Minibinder design against POP5, a plant ribonuclease P/MRP protein subunit

Target, POP5 from a seed plant (possibly one domain of it): MVVYKHRYLVLEIYLNPDREDKDDGAFSDVAITIAIKQSLEANFGEHGLAASLIRLKVQYFNPVTKLCIVRCLRREYQKIWCAITLITSIGNCPAFFNLLDLNGSIRSCKKYALKYDKAKFALYNLMQGGRQCEEVHKLAFNCFEKIKRLEG
Starting binder, 66 residues: MSAVVEKFLKLPPEDRKKAIEAYEEFVETLEEIYRDAKKDGSEGAENILQRIIYVIRILRRLKAAQ

Here is the predicted structure of the unmutated complex.
């Protein structure tokens, strides 16, 4: 029986401040995964990419708050963290990652993610002038529920 | 001028006060996360501190634009 030891990176994605605020970038788990793989290959070669792919997964992404949780092998996390910090775009959209937490437990990540996302959604809602799109509220609520159901 | 300041200036004055209060609460939330990370010896603690500094700079700009 193989037991994998993981690390979880809690990441914030932010856009270039020089971009217009209406270009929210339709990021997805797939787009984020591609960006990470491209950075791993560019900086560590094909062998570095292949080793890092083992157990690599975007566990969570909130498209409103731009919070992301990435699972990886414990022995690969520094390489993956380095590759992530070198990312300057997701697809054709300039974007950057900031590490908020590094943890061996998904349960600890869920605590931080829930606190962060609730606080940031409240800011987002207020900055829209109190106007709320029902679709955005539903999306945020679904994301909060996804955090609660995450399993390691 | 950043997009955050531009959106802030479009708000009615009473909503600007609420936005500043919400940013202050967000800073407090990040500070709680930071203290927990330091207590746990988390390698990410310094990155949280850098995020706190960044949000405080935004908050200062909003207060000045108010």
């Amino acid at each position: 029986m193989v037991v994998y030891k993981h690390r979880y990176l809690v990441l914030e994605i932010y856009l270039n401040p020089d971009r217009e605020d209406k270009d929210d970038g339709a990021f997805s788990d797939v787009a984020i995964t591609i960006a990470i793989k491209q950075s791993l290959e560019a900086n560590f070669g094909e062998h570095g990419l292949a080793a890092s792919l083992i157990r690599l997964k975007v566990q969570y992404f909130n498209p409103v708050t731009k919070l992301c949780i990435v699972r990886c092998l414990r022995r690969e996390y520094q390489k993956i963290w380095c590759a992530i910090t070198l990312i300057t775009s997701i697809g054709n959209c300039p974007a950057f990652f900031n590490l908020l937490d590094l943890n061996g437990s998904i349960r600890s990540c869920k605590k931080y993610a829930l606190k962060y996302d609730k606080a940031k959604f409240a800011l987002y809602n207020l900055m829209q002038g109190g106007r709320q799109c029902e679709e955005v509220h539903k999306l945020a609520f679904n994301c909060f529920e996804k955090i609660k159901r995450l399993e390691g | 001028m950043s997009a955050v300041v531009e959106k802030f200036l479009k708000l009615p004055p009473e909503d600007r006060k609420k936005a500043i209060e919400a940013y202050e609460e967000f800073v407090e939330t990040l500070e709680e996360i930071y203290r927990d990370a330091k207590k746990d010896g988390s390698e990410g603690a310094e990155n949280i501190l850098q995020r706190i500094i960044y949000v405080i700079r935004i908050l200062r700009r909003l207060k000045a634009a108010q």

POP5 is a protein subunit of ribonuclease P and ribonuclease MRP, two enzymes that process RNA. The binder is a small bundle of three helices. Its second helix lies along a target helix that offers Tyr112, Lys115, Tyr116, Ala119, Lys120, Leu123, Leu126 and Met127, a surface that is mostly greasy and aromatic with some positive charge. The loop after helix 2 and the start of helix 3 face the target's Tyr77 and Trp81 and the strand from Asn98 to Leu102. Further along helix 3, the binder comes near the target's Glu12, Tyr14 and Arg19.

Whether a swap strengthens, weakens or preserves binding was judged by computation, and the structures are computed models too; nothing here was measured. Each round starts from the best design so far, and a swap is kept only if the prediction improves.

Round 1 is T29N, in the middle of binder helix 2. Binding to the target is what is examined for this variant, and the result is a predicted loss relative to the best design so far, here the starting design. Thr29 sits against the target's Lys115 and Ala119. The model finds no settled position for Asn29, so its contacts can't be read. Asparagine is more polar than threonine, which may suit the small, nonpolar Ala119 less well. Thr29 stays.

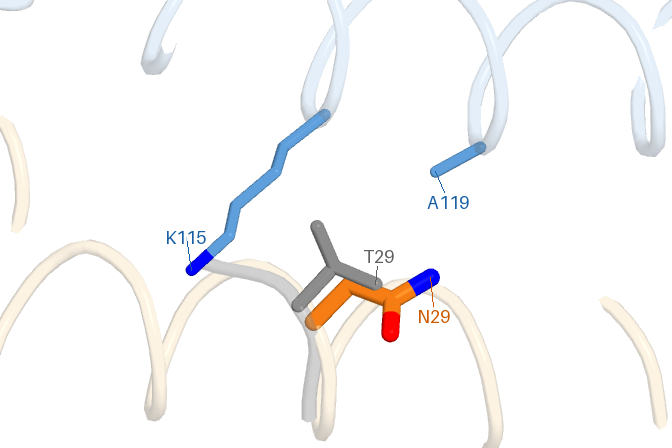
Close-up of T29N, with the old side chain in gray, the new one in orange and the target's Lys115 and Ala119 in blue. Dashes in these pictures mark polar contacts in a single prediction; only those that persist from model to model count as bonds in the text.

Round 2 pairs F26L, in helix 2, with E43P, in the loop before helix 3. Together they improve predicted binding by a large margin. Leu26 keeps all of Phe26's neighbors on the target: Tyr116, Ala119, Lys120 and Leu123. Glu43 has a hydrogen bond to the target's Tyr77; Pro43 gives that up but touches Tyr77, Trp81 and Leu102. Nonpolar proline probably suits that greasy pocket better than a charged glutamate. Nearby, the binder's Asp15 now meets Leu126, Glu25 meets Ala119, and Thr29 moves from Ala119 to Tyr112. The round can't divide the credit between the swaps. Both are carried forward.

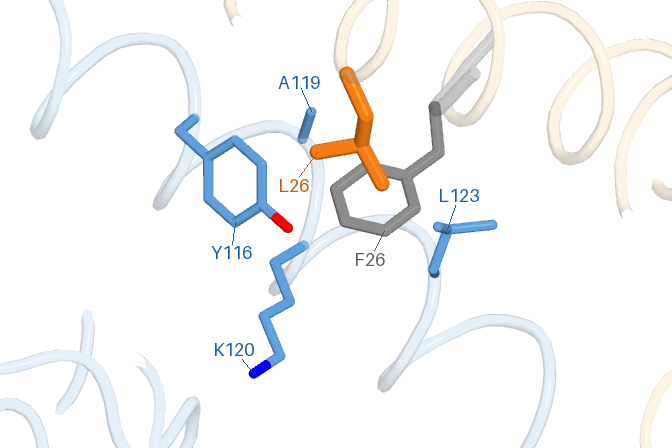
Close-up of F26L, with the target's Tyr116, Ala119, Lys120 and Leu123.

Round 3 joins F8Y, in helix 1, to E25D, in helix 2. In the model, the pair renders the binder less sticky toward the target. Phe8 only grazes the target's Met127, while Tyr8 rests on both Leu123 and Met127. At the other site, Glu25 forms a salt bridge with the target's Lys115 and touches Ala119; Asp25 loses the salt bridge and hardly reaches Ala119. Aspartate's shorter side chain may be the reason for that loss, though the two swaps aren't separated. The best design so far is unchanged.

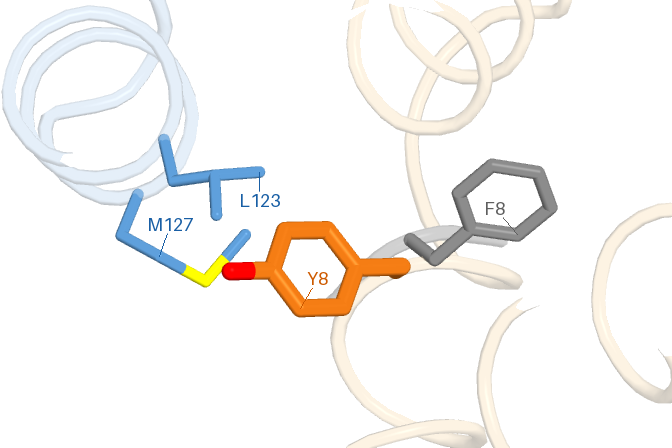
Close-up of F8Y, with the target's Leu123 and Met127.

Round 4 tries L26F, in helix 2, with G44A, at the start of helix 3. For this pair, predicted binding is much lower. Phe26 still touches the target's Tyr116, Lys120 and Leu123 but loses Ala119, the contact Leu26 has. Ala44 gains a contact with Leu99, where Gly44 only skims the surface. The binder's Asp15, Glu25 and Thr29 also lose their contacts with Leu126, Ala119 and Tyr112. The bulkier phenylalanine may fit less well beside Ala119, but this round alone can't assign the blame. Neither swap is kept.

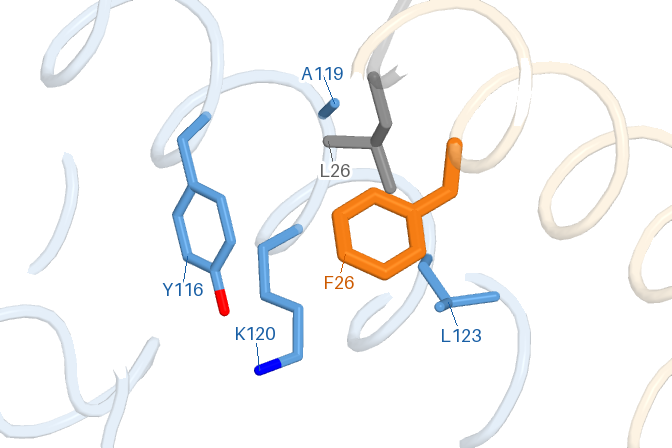
Close-up of L26F, with the target's Tyr116, Ala119, Lys120 and Leu123.

Round 5 is L11K, in the loop between helices 1 and 2. It likely disfavors complex formation, according to the prediction. Leu11 lightly touches the target's Leu126 and Met127. Lys11 touches both more firmly, and its side chain hydrogen-bonds to the backbone of Leu126. The binder's Phe8 also gains contact with both residues, while Leu30 loses Leu100 and Asp36 loses Tyr112. A charged lysine is probably a poorer match than leucine for this greasy patch, even with the added hydrogen bond. Leu11 stays.

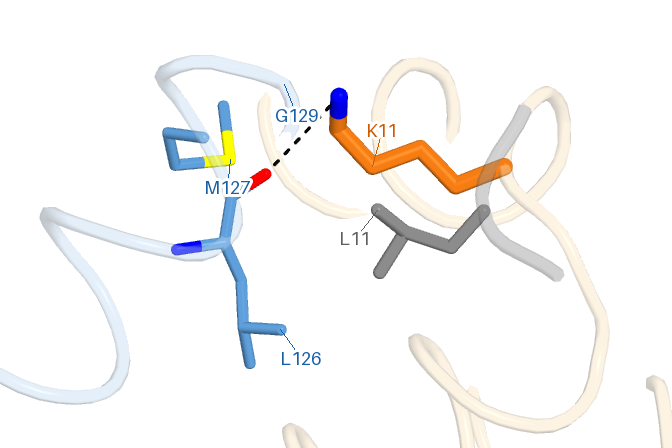
Close-up of L11K, with the target's Leu126, Met127 and Gly129.

Round 6 combines V4E, in helix 1, with E25N, in helix 2. Binding of this binder to the target, given both swaps, is predicted to drop sharply. Val4 and Glu4 alike only graze the target's Met127. Glu25, however, gives up its salt bridge with Lys115 and its contact with Ala119, and Asn25 finds no steady partner. Asparagine is neutral, so it can't replace that salt bridge. The binder's Asp15, Thr29 and Leu30 lose contacts as well. The swaps came together, so their shares of the loss are unknown, and both are dropped.

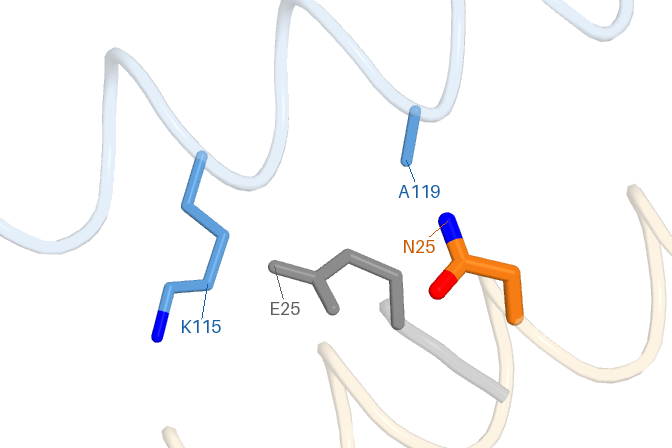
Close-up of E25N, with the target's Lys115 and Ala119.

Round 7 puts F8V, in helix 1, alongside Y23L, in helix 2. Binding to the target is what is examined for this double variant, and the result is a large predicted loss relative to the best design so far. Val8 grazes the target's Met127 just as Phe8 does, and Leu23 still rests on Leu123 as Tyr23 does. Val4 gains Met127, while Leu30 loses Leu100. Both swaps remove an aromatic ring, but these contacts don't explain so large a drop. Phe8 and Tyr23 remain.

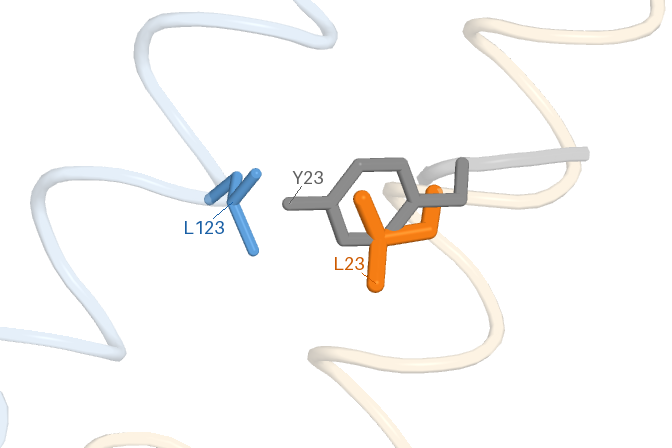
Close-up of Y23L, with the target's Leu123.

Round 8 is V4I, in helix 1, with D15Y, at the start of helix 2. The pair weakens predicted binding by a wide margin. Val4 only skims the target's Met127, and Asp15 rests against Leu126. The model can't place either Ile4 or Tyr15 reliably, so there are no new contacts to compare and no sound explanation for the loss. Tyrosine is much larger than aspartate, which may matter at this spot, but the round doesn't test that alone. The best design so far is unchanged.

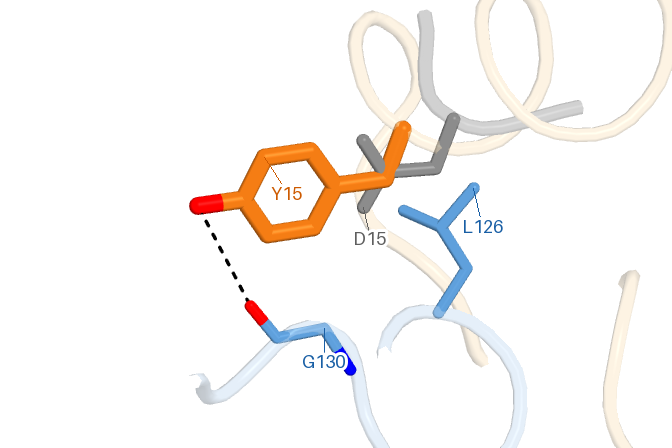
Close-up of D15Y, with the target's Leu126 and Gly130.

Round 9 is R51E, in helix 3, a full reversal of charge. In the model, it renders the binder stickier toward the target. Arg51 forms a salt bridge with the target's Glu12 and touches Leu100. Glu51 keeps Leu100, forms a salt bridge with Arg19 and hydrogen-bonds to Asn98, though it now sits near the like charge of Glu12. The binder's Tyr54 also comes to rest on Arg19. The new partners probably outweigh the repulsion from Glu12. As the only swap in the round, R51E accounts for the predicted gain, and it is carried forward.

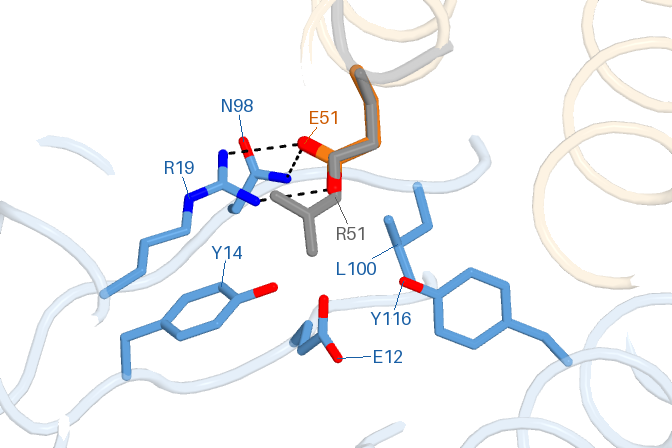
Close-up of R51E, with the target's Glu12, Tyr14, Arg19, Asn98, Leu100 and Tyr116.

Round 10 pairs F8W, in helix 1, with G44A, at the start of helix 3. For this pair, predicted binding is steady. Phe8 barely meets the target's Met127, whereas Trp8 spreads over Leu123, Leu126 and Met127. Gly44 skims Trp81, Leu99 and Leu102, and Ala44 settles on Leu102. The larger side chains bring more contact without a predicted benefit, and the contacts don't show why. The best design so far stays as it is.

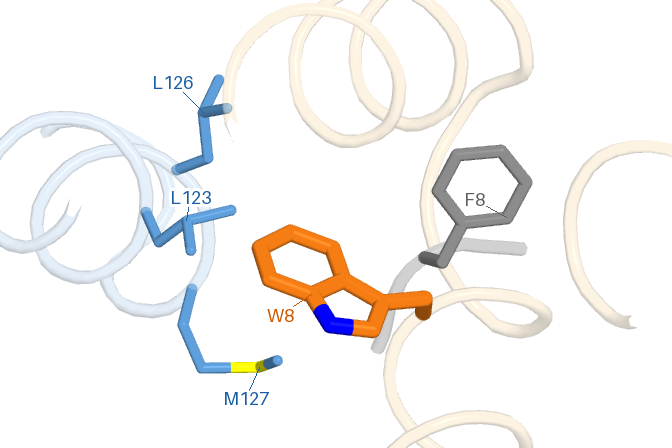
Close-up of F8W, with the target's Leu123, Leu126 and Met127.

Round 11 is I33V, in helix 2. It likely disfavors complex formation, and the predicted loss is large. Ile33 touches the target's Asp101 and Tyr112, and Val33 touches the same two. The only other change is that the binder's Glu25 loses Ala119. Valine is slightly smaller, so it may fill the space beside Tyr112 less completely, but the contact list alone doesn't account for the size of the effect. Ile33 stays.

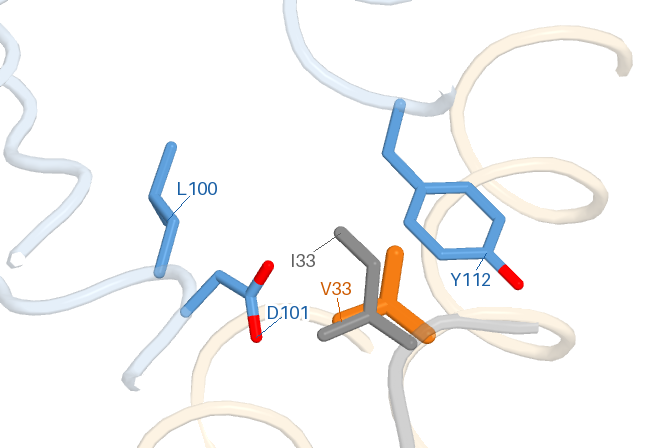
Close-up of I33V, with the target's Leu100, Asp101 and Tyr112.

Round 12 is D40R, near the end of helix 2. Binding of this binder to the target, given the swap, is predicted to drop sharply. Asp40 has no steady contact, while Arg40 forms a salt bridge with the target's Asp101, and the binder's Ser42 gains a hydrogen bond to the same residue. Elsewhere, Leu26 trades Tyr116 for Leu123, Ile33 gains Tyr116, Asp15 loses Leu126 and Glu25 loses Ala119. Opposite charges do meet here, so the new salt bridge perhaps fails to repay those shifts. Asp40 is retained.

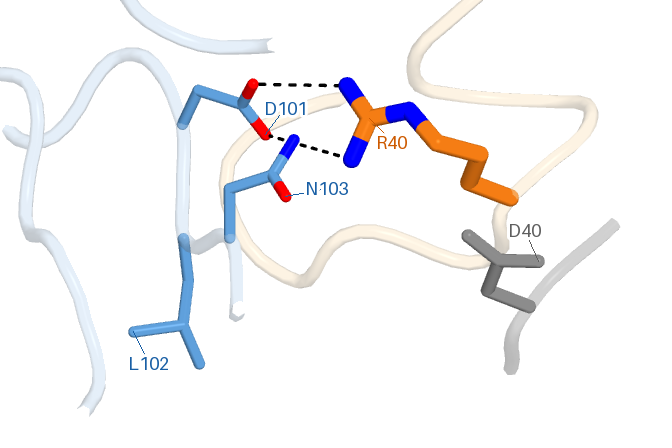
Close-up of D40R, with the target's Asp101, Leu102 and Asn103.

Round 13 brings L11K, in the first loop, together with K18E, in helix 2. Binding to the target is what is examined for this pair, and the result is a predicted loss relative to the best design so far. Leu11 rests on the target's Met127; Lys11 does too, and its side chain hydrogen-bonds to that residue's backbone. Glu18 keeps the contact Lys18 has with Leu126, and Phe8 gains both Leu126 and Met127. As in round 5, a charged side chain at position 11 may suit the greasy surface poorly, though K18E could also contribute. Both swaps are dropped.

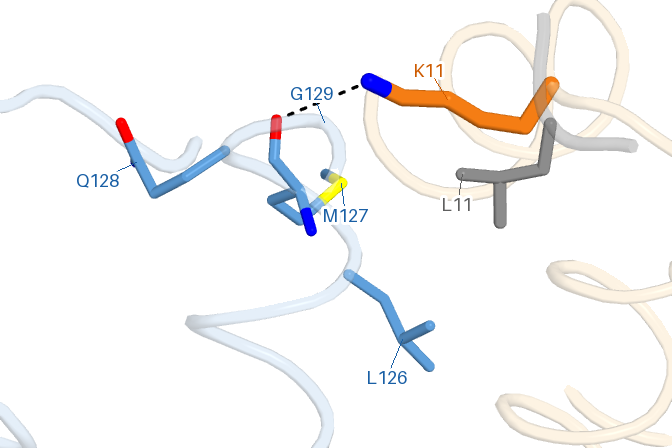
Close-up of L11K, with the target's Leu126, Met127, Gln128 and Gly129.

Round 14 is G44A on its own. It has almost no effect on predicted binding. Ala44 rests on the target's Leu102, where Gly44 only brushes Trp81, Leu99 and Leu102, and the binder's Asp36 loses Tyr112. The small gain and the loss may offset each other. This also bears on round 4: since G44A alone is roughly neutral, most of that earlier drop probably came from L26F, although position 51 was still arginine then. Gly44 stays.

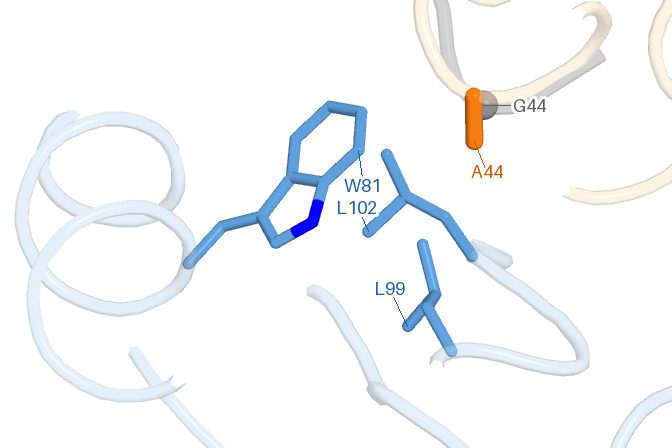
Close-up of G44A, with the target's Trp81, Leu99 and Leu102.

Round 15 joins K10A, in helix 1, to E51R, in helix 3. In the model, the pair renders the binder less sticky toward the target. Position 10 has no steady contact before or after. Arg51 regains the salt bridge with the target's Glu12 and adds a hydrogen bond to Tyr14, but the links to Arg19 and Asn98 disappear. Tyr54 loses Arg19, and Pro43 loses Trp81. The result agrees with round 9, where glutamate was favored at position 51, though K10A isn't ruled out as a contributor. Glu51 and Lys10 stay.

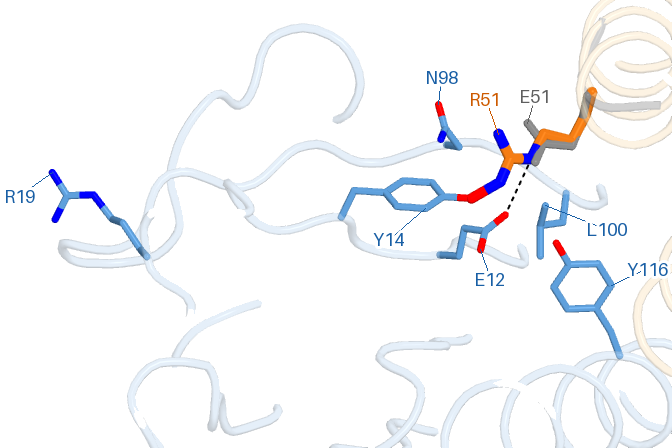
Close-up of E51R, with the target's Glu12, Tyr14, Arg19, Asn98, Leu100 and Tyr116.

Round 16 is F8W alone. For this swap, predicted binding is lower. Trp8 covers the target's Leu123, Leu126 and Met127, just as in round 10, while the binder's Asp36 loses Tyr112. Tryptophan's extra bulk may cost more than its contacts return. With G44A alongside, the same swap looked neutral, so the penalty is uncertain, but neither round favors tryptophan. Phe8 stays.

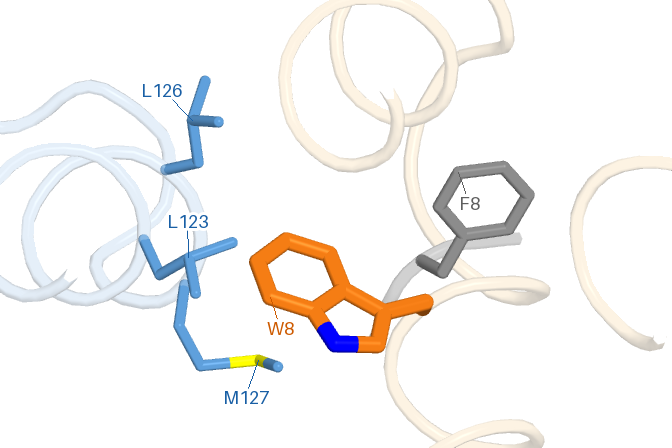
Close-up of F8W, with the target's Leu123, Leu126 and Met127.

The best design overall is therefore the one from round 9: the starting binder with F26L, E43P and R51E. It is predicted to bind far better than the start.

Final binder: MSAVVEKFLKLPPEDRKKAIEAYEELVETLEEIYRDAKKDGSPGAENILQEIIYVIRILRRLKAAQ

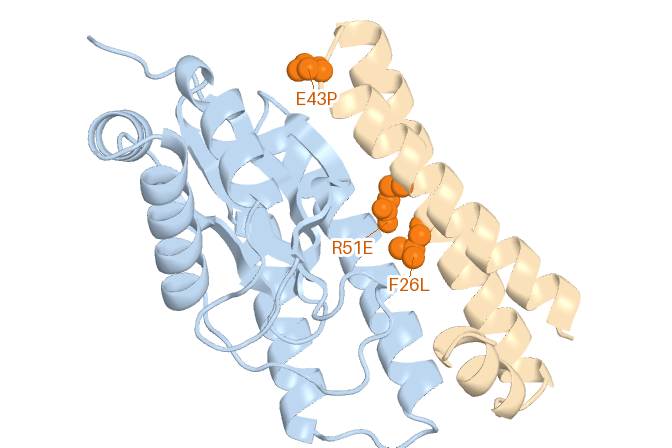
The whole final complex, with the target in pale blue, the binder in pale orange and the side chains that differ from the start as orange spheres.

What this target wants, as far as the predictions show, is a closely fitted greasy helix with well-placed charges around it. Helix 2 carries most of the interface. Position 26 favors leucine over phenylalanine against Tyr116, Ala119 and Lys120, though both tests of it included a second swap. Position 33 favors isoleucine beside Asp101 and Tyr112, and even valine is predicted to cost a lot. Position 29 favors threonine over asparagine. At position 25, glutamate is the safer choice: the shorter aspartate and the neutral asparagine both appeared in losing pairs.

At the edges, position 11 favors leucine near Met127, since lysine lost both alone and in a pair. Phenylalanine at position 8 was never beaten by tyrosine, valine or tryptophan, though only tryptophan was tested alone. Proline at position 43 suits the pocket of Tyr77, Trp81 and Leu102, but its own share of the gain is unknown. Position 44 tolerates glycine or alanine. On helix 3, position 51 favors a negative side chain that can reach Arg19 and Asn98, even with Glu12 close by.

The predictions advise against lysine on the greasy patch around Leu126 and Met127, and against adding a salt bridge for its own sake, as D40R shows. They also warn against counting contacts: several losing swaps touched more of the target than the residues they replaced.